# Mutating a nanobody against a molybdopterin synthase sulfur carrier subunit

The target is the sulfur carrier subunit of molybdopterin synthase from a Deltaproteobacteria bacterium.

Target sequence: MGTNTSASPRKQFFPEAIRMRITLRYFAAVREKLRRSEEERDLPAGATVRTVWEMLVQEHPELSVMEKSMSFAVAQEYVDRDHPLQDNDELACIPPVSGGR

The site centres on target L43, P44, A45 and G46, a largely nonpolar stretch where a strand runs into a loop. On one side, a target helix presents R50, T51, E54, M55, Q58 and E59. On the other lie target I18 and R19.

The binder is a 116-residue nanobody, with this starting sequence: EVQLVESGGGQVETGGSLRLSCQASGSISKYFYIAWFRQRPGKEREFVATILNKGGATTYGSSVKGRFTISRDNAKSTVYLQMNSLKPEDTAVYYCYAYSSSSESWGQGTQVTVSS

Predicted complex (target, then binder):
């Protein structure tokens, strides 16, 4: 906690029930474009798979070309984009498999 | 960052309705996640509803699903919470919240009191 962050003592709500920590795992073209295979993120409560994807596209607009073809998994099961995330979930971001090229 | 001001709180009897508004001081279009949270007496702040910018997808807490509706009007920089079929356990301070990858903002809250 830095000495220049005096903004921290504002009357702000502490985030125990309002945040969750998610591990994001990246495969294939997503891993290549992001140059990492995984990372952890703090997300606001109520976030879904769609929330994460919009966050990633905002940070890396080049991902938008894959939006309609992406698959997602939580706990090794495919989920849709409306799937709610929970604290400590691992979300796999899986682009389509290149079949021959 | 954006300043958020909630309004529309007040006192209402069980079964009644209220509509909360969250007015932003600037554009809310870059905030891909806008939400309402609430803090009930003696409880920690809890999630109520969220709306995403693209497509307008919504998600609700289980205790309010079917009774509350979140919506947004980017042209007016405003987010709404329509609260129907109110119950005494909905009594809380309601907070507006906006989130993007680079910033977040909380409103100061508006009190909702549901009397039996």

Numbering is sequential along each chain and follows no antibody scheme. All structures and binding outcomes here are computed, not measured. Each design is built on and compared with the template, meaning the best design so far.

## Design 1: F32I+Y33W+Y97Q

In the binder's CDR1, F32 rests on target T51, M55 and Q58, while Y33 covers target P44 and hydrogen-bonds to the A45 backbone. In CDR3, Y97 touches target P44 and hydrogen-bonds to R19. The variant's predicted affinity for the target decreases.

The pose shifts, with W33 lying across target R19 and D42 to P44. I32 only grazes target M55, and Q97 loses the bond to target R19. Either the shift or the lost contacts could explain the drop.

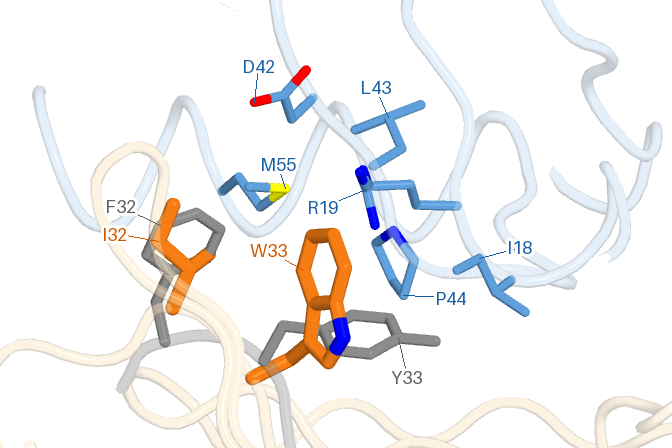
Y33W and F32I near target R19, P44 and M55, with the old binder laid onto the new pose, old side chains in gray, new ones in orange and target residues in blue. These views use one predicted model apiece and draw its polar contacts as dashes; some don't hold up in repeat predictions, and the text doesn't count them.

## Design 2: F32Y+Y33F+Y97F

Binder F32, against the target helix, gains a hydroxyl. Y33 and Y97, which hydrogen-bond to target A45 and R19, lose theirs. In the calculation, this appears to compromise binding severely.

No reliable pose emerges. Phenylalanine cannot make those side-chain hydrogen bonds, which may contribute.

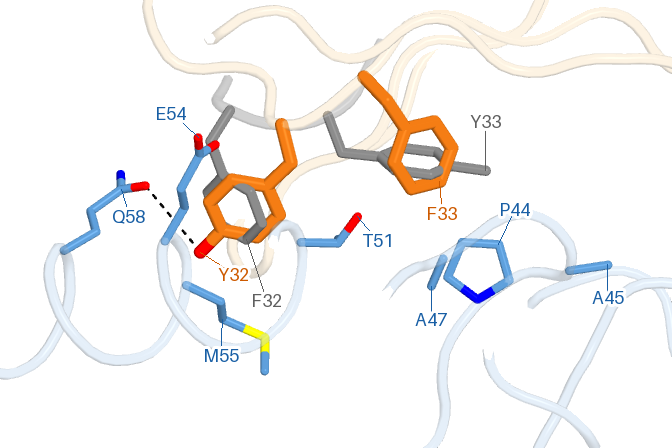
F32Y and Y33F near target P44, A45, T51 and M55.

## Design 3: Y33W+L52N+Y97F

Binder L52 in CDR2 leans on target R50, T51 and E54, and Y33 and Y97 both contact target P44. With these mutations introduced, predicted affinity falls sharply.

The binder cannot be placed with confidence. Losing both tyrosine hydroxyls along with a nonpolar contact on the helix is a plausible cause.

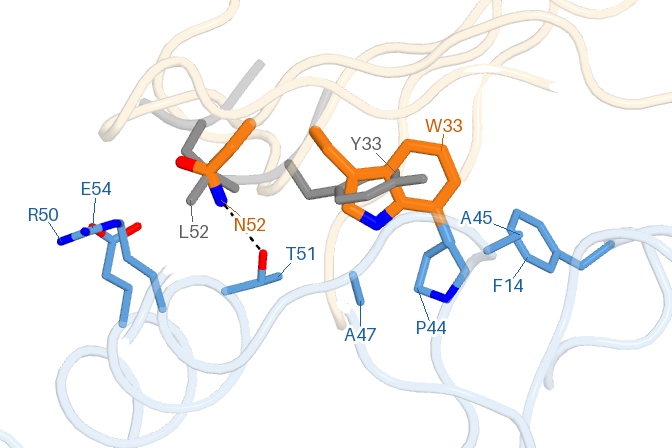
Y33W and L52N near target P44, A45, R50 and E54.

## Design 4: K30Y+F32T+Y99E

The backbone of binder K30 hydrogen-bonds to target Q58, F32 lies on the same helix, and Y99 touches target P44. The predicted change in binding is a large decrease.

The new contacts are uncertain. Glutamate would put a charge beside a nonpolar proline, and threonine probably covers less of the helix.

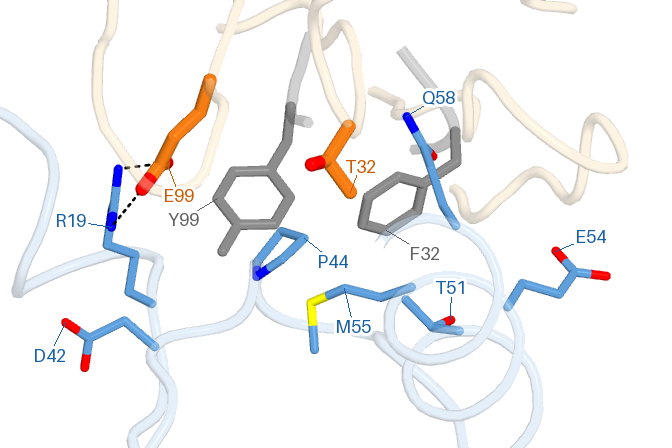
Y99E and F32T near target D42, P44, T51 and M55.

## Design 5: Y33E+Y97W+S101N

Binder Y33, Y97 and S101 hydrogen-bond to target A45, R19 and E59, respectively. According to the structural model, replacing them greatly decreases binding.

No dependable pose is found. A charge at 33 and a bulkier ring at 97 may both fit poorly around target P44.

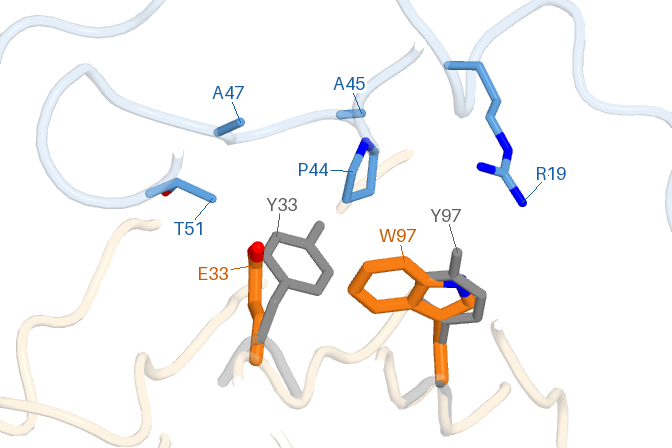
Y33E and Y97W, laid onto the template's pose, near target R19, P44 and A45.

## Design 6: Y97N+Y99N+S100I

Within CDR3, Y97 and Y99 sit against target P44, and S100 brushes target Q58. Predicted affinity after these mutations stands far below the template's.

The pose is unresolved. Short, polar asparagines probably cannot replace the surface that the rings offer the proline.

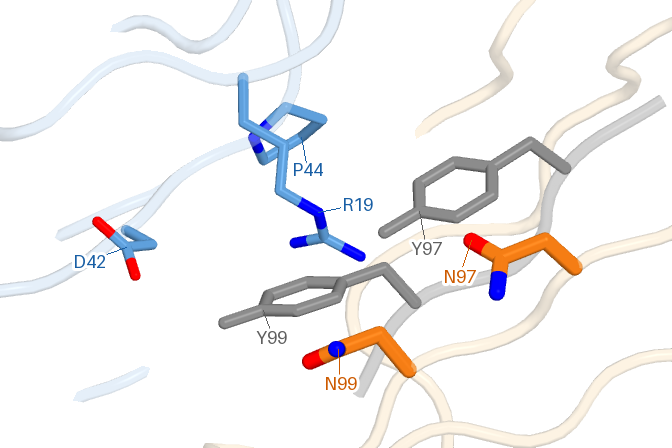
Y99N and Y97N near target R19, D42 and P44.

## Design 7: K30E+N53L+Y97P

Binder K30 bonds through its backbone to target Q58, N53 skims target E54, and Y97 bonds to target R19. The variant's computed affinity decreases steeply.

There is no trustworthy complex to inspect. Proline cannot keep the R19 bond and may distort the strand leading into CDR3.

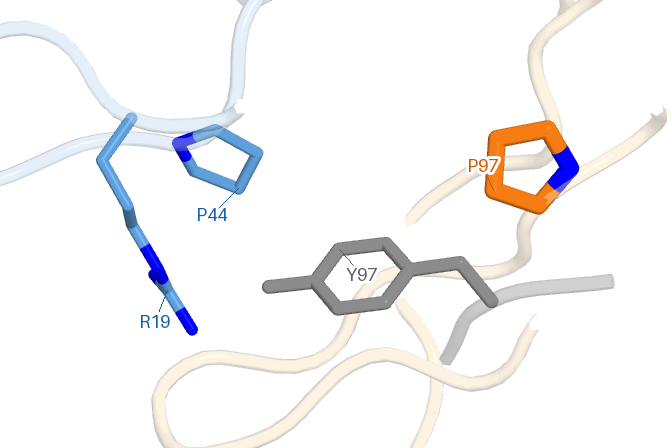
Y97P near target R19 and P44.

## Design 8: F32I+Y99W+S101A

Binder F32 contacts target T51, M55 and Q58, Y99 touches target P44, and S101 hydrogen-bonds to target E59. In the calculation, the mutations appear to boost binding greatly, and this design becomes the template.

W99 spans target L43, P44, T51 and M55, so the larger indole bridges strand and helix. I32 keeps the old helix contacts and adds target E54. A101 gives up the serine's bond but nestles against target M55 and E59, its backbone bonding to Q58. Elsewhere, binder Y33 gains contact with target A45, and binder K54 forms a salt bridge with target E54.

Better nonpolar packing around target M55 is the likely reason. F32I also appears in design 1, so it does not guarantee a gain.

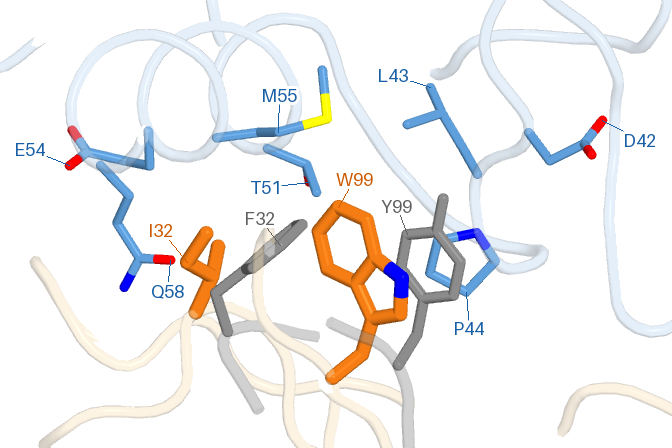
Y99W and F32I near target L43, P44, T51 and M55.

## Design 9: Y33M+W99S+A101Y

Binder Y33 touches target P44, A45 and T51, W99 bridges strand and helix, and A101 sits against target M55 and E59. With these mutations introduced, modelled affinity falls sharply.

No pose is convincing. Serine probably leaves the indole's space empty, while tyrosine may crowd the helix.

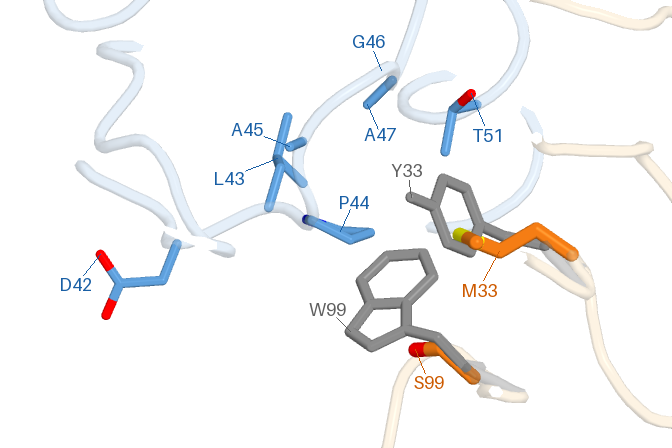
Y33M and W99S, laid onto the template's pose, near target L43, P44, A45 and T51.

## Design 10: K30R+L52D+G55Y

Binder K30 makes its backbone bond to target Q58, L52 touches target R50 and T51, and G55 has no consistent contact. The predicted change in binding is an increase, and these mutations join the template.

Y55 lies against target R50 and E54 and hydrogen-bonds to E67. R30 keeps the backbone bond. D52 touches target R50, whose charge suits it, but also sits near the negative E54. Binder E44 gains contact with target F14, as does A101 with target Q58, while binder K54 loses its salt bridges to target E54 and E67.

The tyrosine's added surface may outweigh the electrostatic costs, although its effect is not isolated.

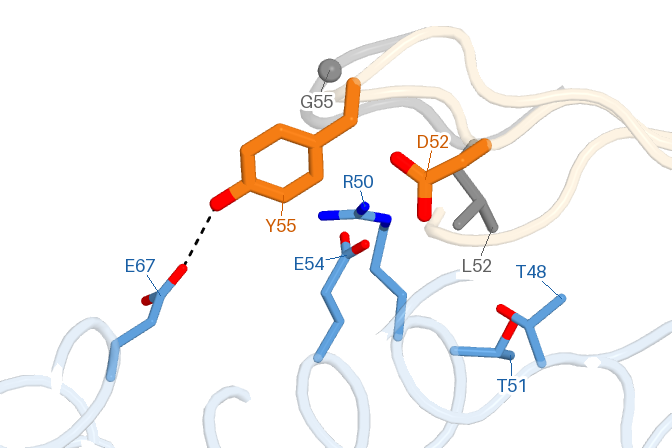
L52D and G55Y near target R50, E54 and E67.

## Design 11: D52N+Y97K+S100K

Binder D52 sits by target R50 and E54, Y97 bonds to target R19, and S100 lightly meets target Q58. According to the structural model, the mutations greatly decrease binding.

The placement is uncertain. Lysine at 97 would face the positive R19, and that repulsion may outweigh any relief from neutralising D52.

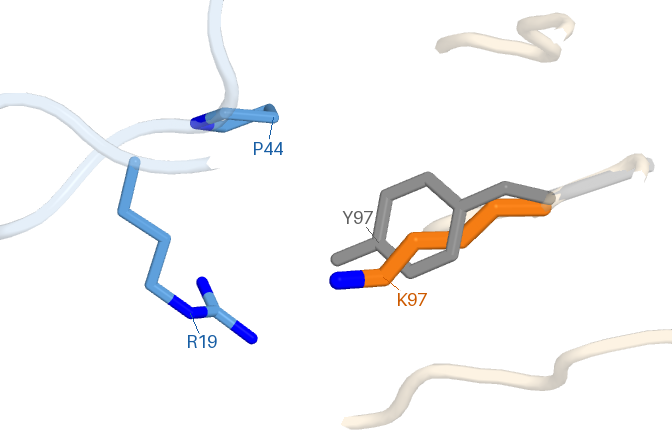
Y97K, laid onto the template's pose, near target R19 and P44.

## Design 12: Y33A+Y97S+W99A

Binder Y33 and W99 flank target P44, and Y97 bonds to target R19. Expected affinity after these mutations stands far below the template's.

No credible pose results. Such small side chains presumably hollow out the aromatic centre of the interface.

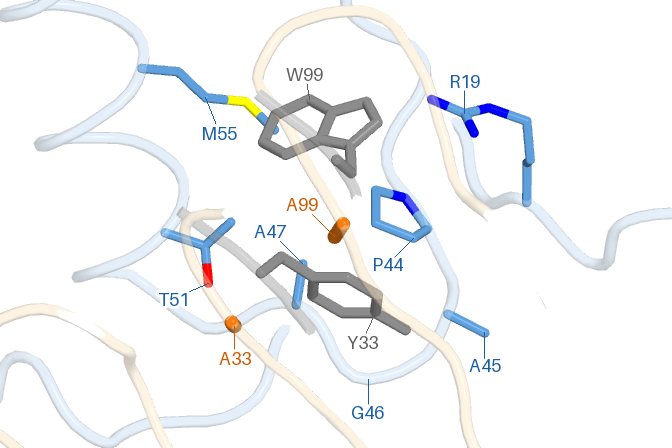
W99A and Y33A near target P44, A45, T51 and M55.

## Design 13: Y33R+Y55F+A101G

Binder Y33 covers target P44 and A45, Y55 bonds to target E67, and A101 touches target M55, Q58 and E59. The variant's predicted affinity decreases greatly.

The contacts cannot be read reliably. Arginine may suit the nonpolar loop poorly, and the other mutations remove a bonding hydroxyl and a packing methyl.

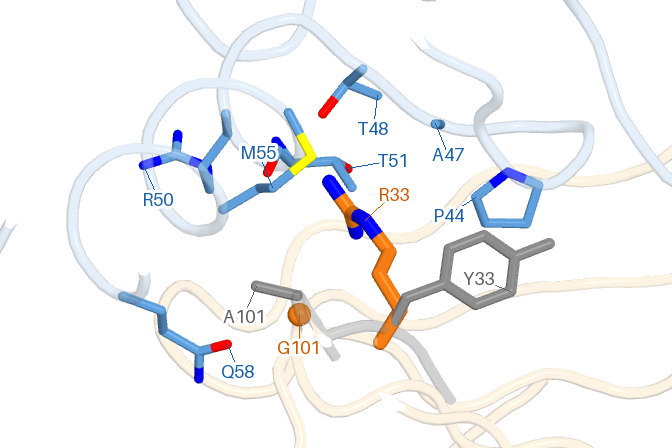
Y33R and A101G, laid onto the template's pose, near target P44, R50, M55 and Q58.

## Design 14: Y33S+A57V+W99F

Binder Y33 lies on target P44 and A45, A57 grazes target R50 and D82, and W99 spans target L43, P44, T51 and M55. In the calculation, the mutations appear to compromise binding.

S33 makes no lasting contact, and V57 stays marginal. F99 keeps target P44 and T51 but misses L43 and M55. Shorter reach at 33 and 99 is the likely cost.

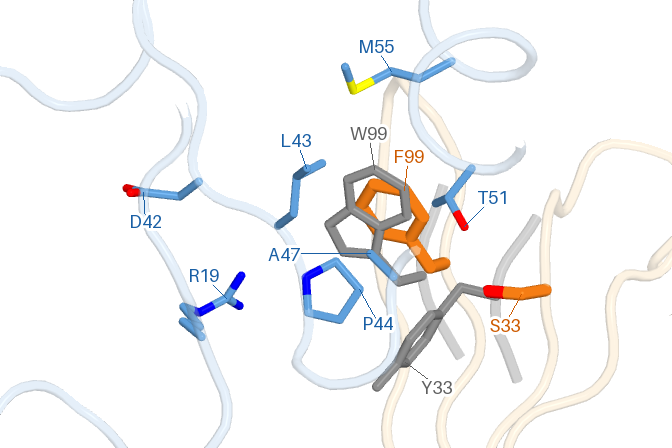
W99F and Y33S near target L43, P44, T51 and M55.

## Design 15: Y55Q+Y97F+W99Y

Binder Y55 contacts target R50, E54 and E67, Y97 bonds to target R19, and W99 bridges strand and helix. With these mutations introduced, predicted affinity falls.

Q55 retains only target R50, and F97 touches target P44 without bonding to R19. Like F99, Y99 misses target L43 and M55, suggesting that a single ring is too small here. The lost hydrogen bonds may matter too.

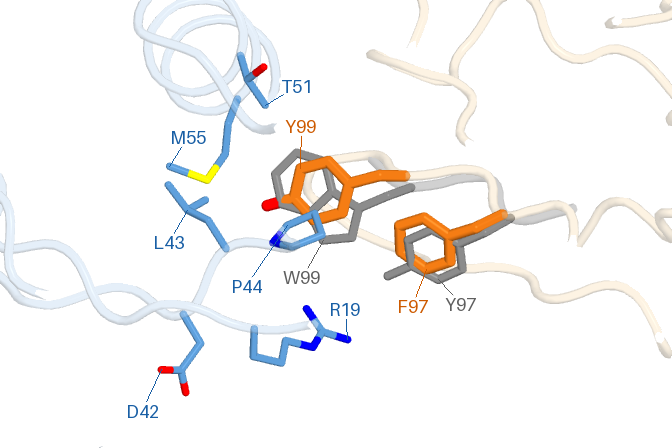
W99Y and Y97F near target R19, L43, P44 and M55.

## Design 16: Y33S+D52S+W99H

Binder Y33 and W99 both lie on target P44, and D52 meets target R50. The predicted change in binding is a large decrease.

No clear pose emerges. Design 14 keeps one while also carrying Y33S, so the more polar histidine at 99 is a suspect, though other positions differ too.

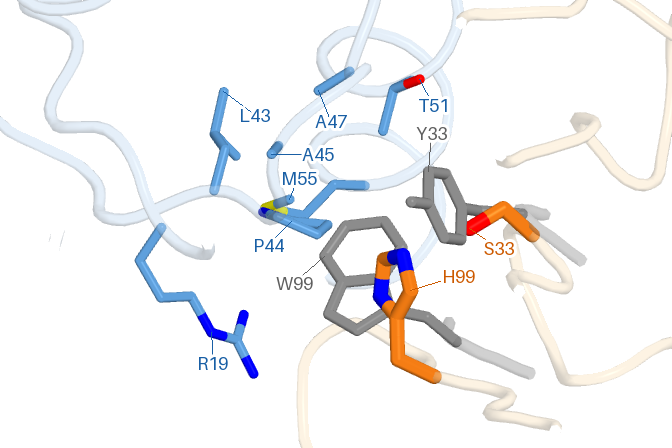
W99H and Y33S near target L43, P44, A45 and M55.

## Design 17: Y33L+D52S+S100E

Binder Y33 bonds to the target A45 backbone, D52 lies near target R50 and E54, and S100 brushes target Q58. According to the structural model, the mutations decrease binding.

L33 touches target P44 and A47 but loses the A45 bond, and E100 stays peripheral. New hydrogen bonds, from S52 to target E54 and from binder T59 to the target G46 backbone, apparently do not compensate.

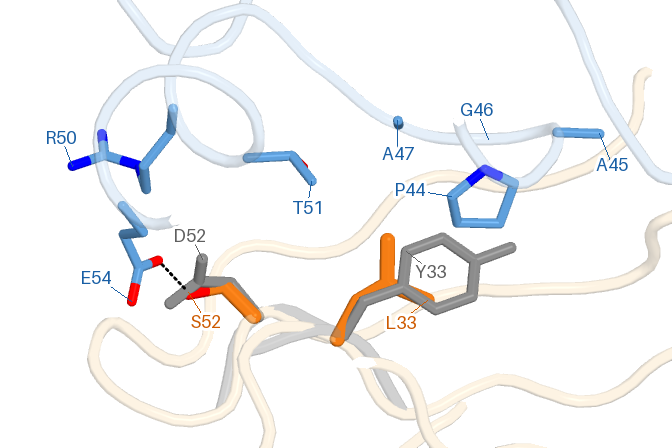
Y33L and D52S near target P44, A45, A47 and E54.

## Design 18: Y33L+D52H+S100Q

Binder Y33 rests on target P44 and A45, D52 touches target R50, and S100 skims target Q58. Computed affinity after these mutations stands far below the template's.

L33 now meets target A47 and T51, leaving P44. H52 touches target R50, and Q100 stays marginal. Binder R30 loses its bond to target Q58, and Y55 loses contact with target E54. Comparison with design 17 suggests that the bulkier histidine disturbs the fit along the helix, although position 100 also differs.

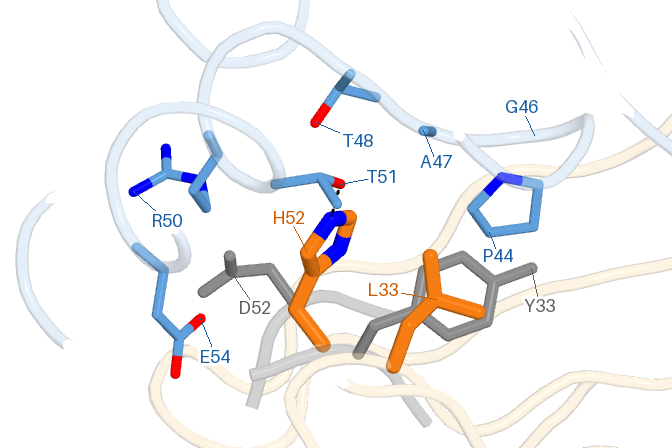
Y33L and D52H near target A47, R50, T51 and E54.

## Design 19: I32L+Y55H+A57N

Binder I32 contacts target T51, E54, M55 and Q58, Y55 reaches target E67, and A57 grazes target R50 and D82. The variant's predicted affinity decreases.

L32 loses target T51, and binder A101 loses its packing against target M55 and Q58. H55 bonds to target E54 instead of E67, and N57 bonds to target D82. Looser packing on the helix seems to cost more than the new bonds return.

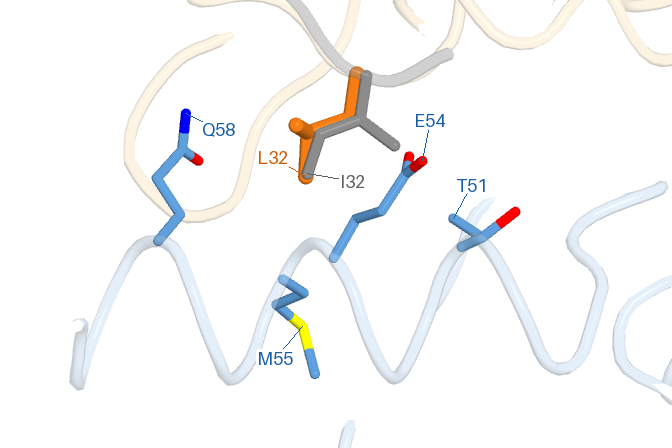
I32L near target T51, E54, M55 and Q58.

## The resulting binder

Design 10 is the best overall, with predicted binding far above that of the starting nanobody. It carries F32I+Y99W+S101A and K30R+L52D+G55Y.

Final sequence: EVQLVESGGGQVETGGSLRLSCQASGSISRYIYIAWFRQRPGKEREFVATIDNKYGATTYGSSVKGRFTISRDNAKSTVYLQMNSLKPEDTAVYYCYAWSASSESWGQGTQVTVSS

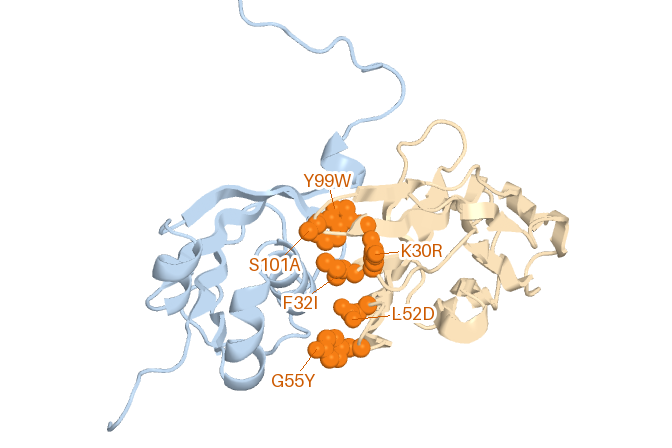
The whole final complex, with the target in pale blue, the binder in pale orange and side chains that differ from the start as orange spheres.

## What this target wants from a binder

Because the mutations come in groups, preferences at single positions are inferences. The predictions favor an aromatic centre around target P44. Tryptophan at binder 99 reaches target L43 and M55, which phenylalanine and tyrosine miss. Tyrosines at 33 and 97 hydrogen-bond to the target A45 backbone and R19, and every design replacing either has lower predicted affinity.

Along the target helix, the predictions favor close nonpolar packing from isoleucine at binder 32 and alanine at 101, with tyrosine at 55 extending to target E67. Arginine at 30 and aspartate at 52 are compatible, but neither is shown to help alone. Around this centre, binder F37, R45 and W106 cover target I18, F47 covers target A45 and G46, and E104 pairs with target R19, though none of these is varied.

The predictions argue against small or charged side chains at binder 33, 97 and 99, and against trading central packing for hydrogen bonds at the rim.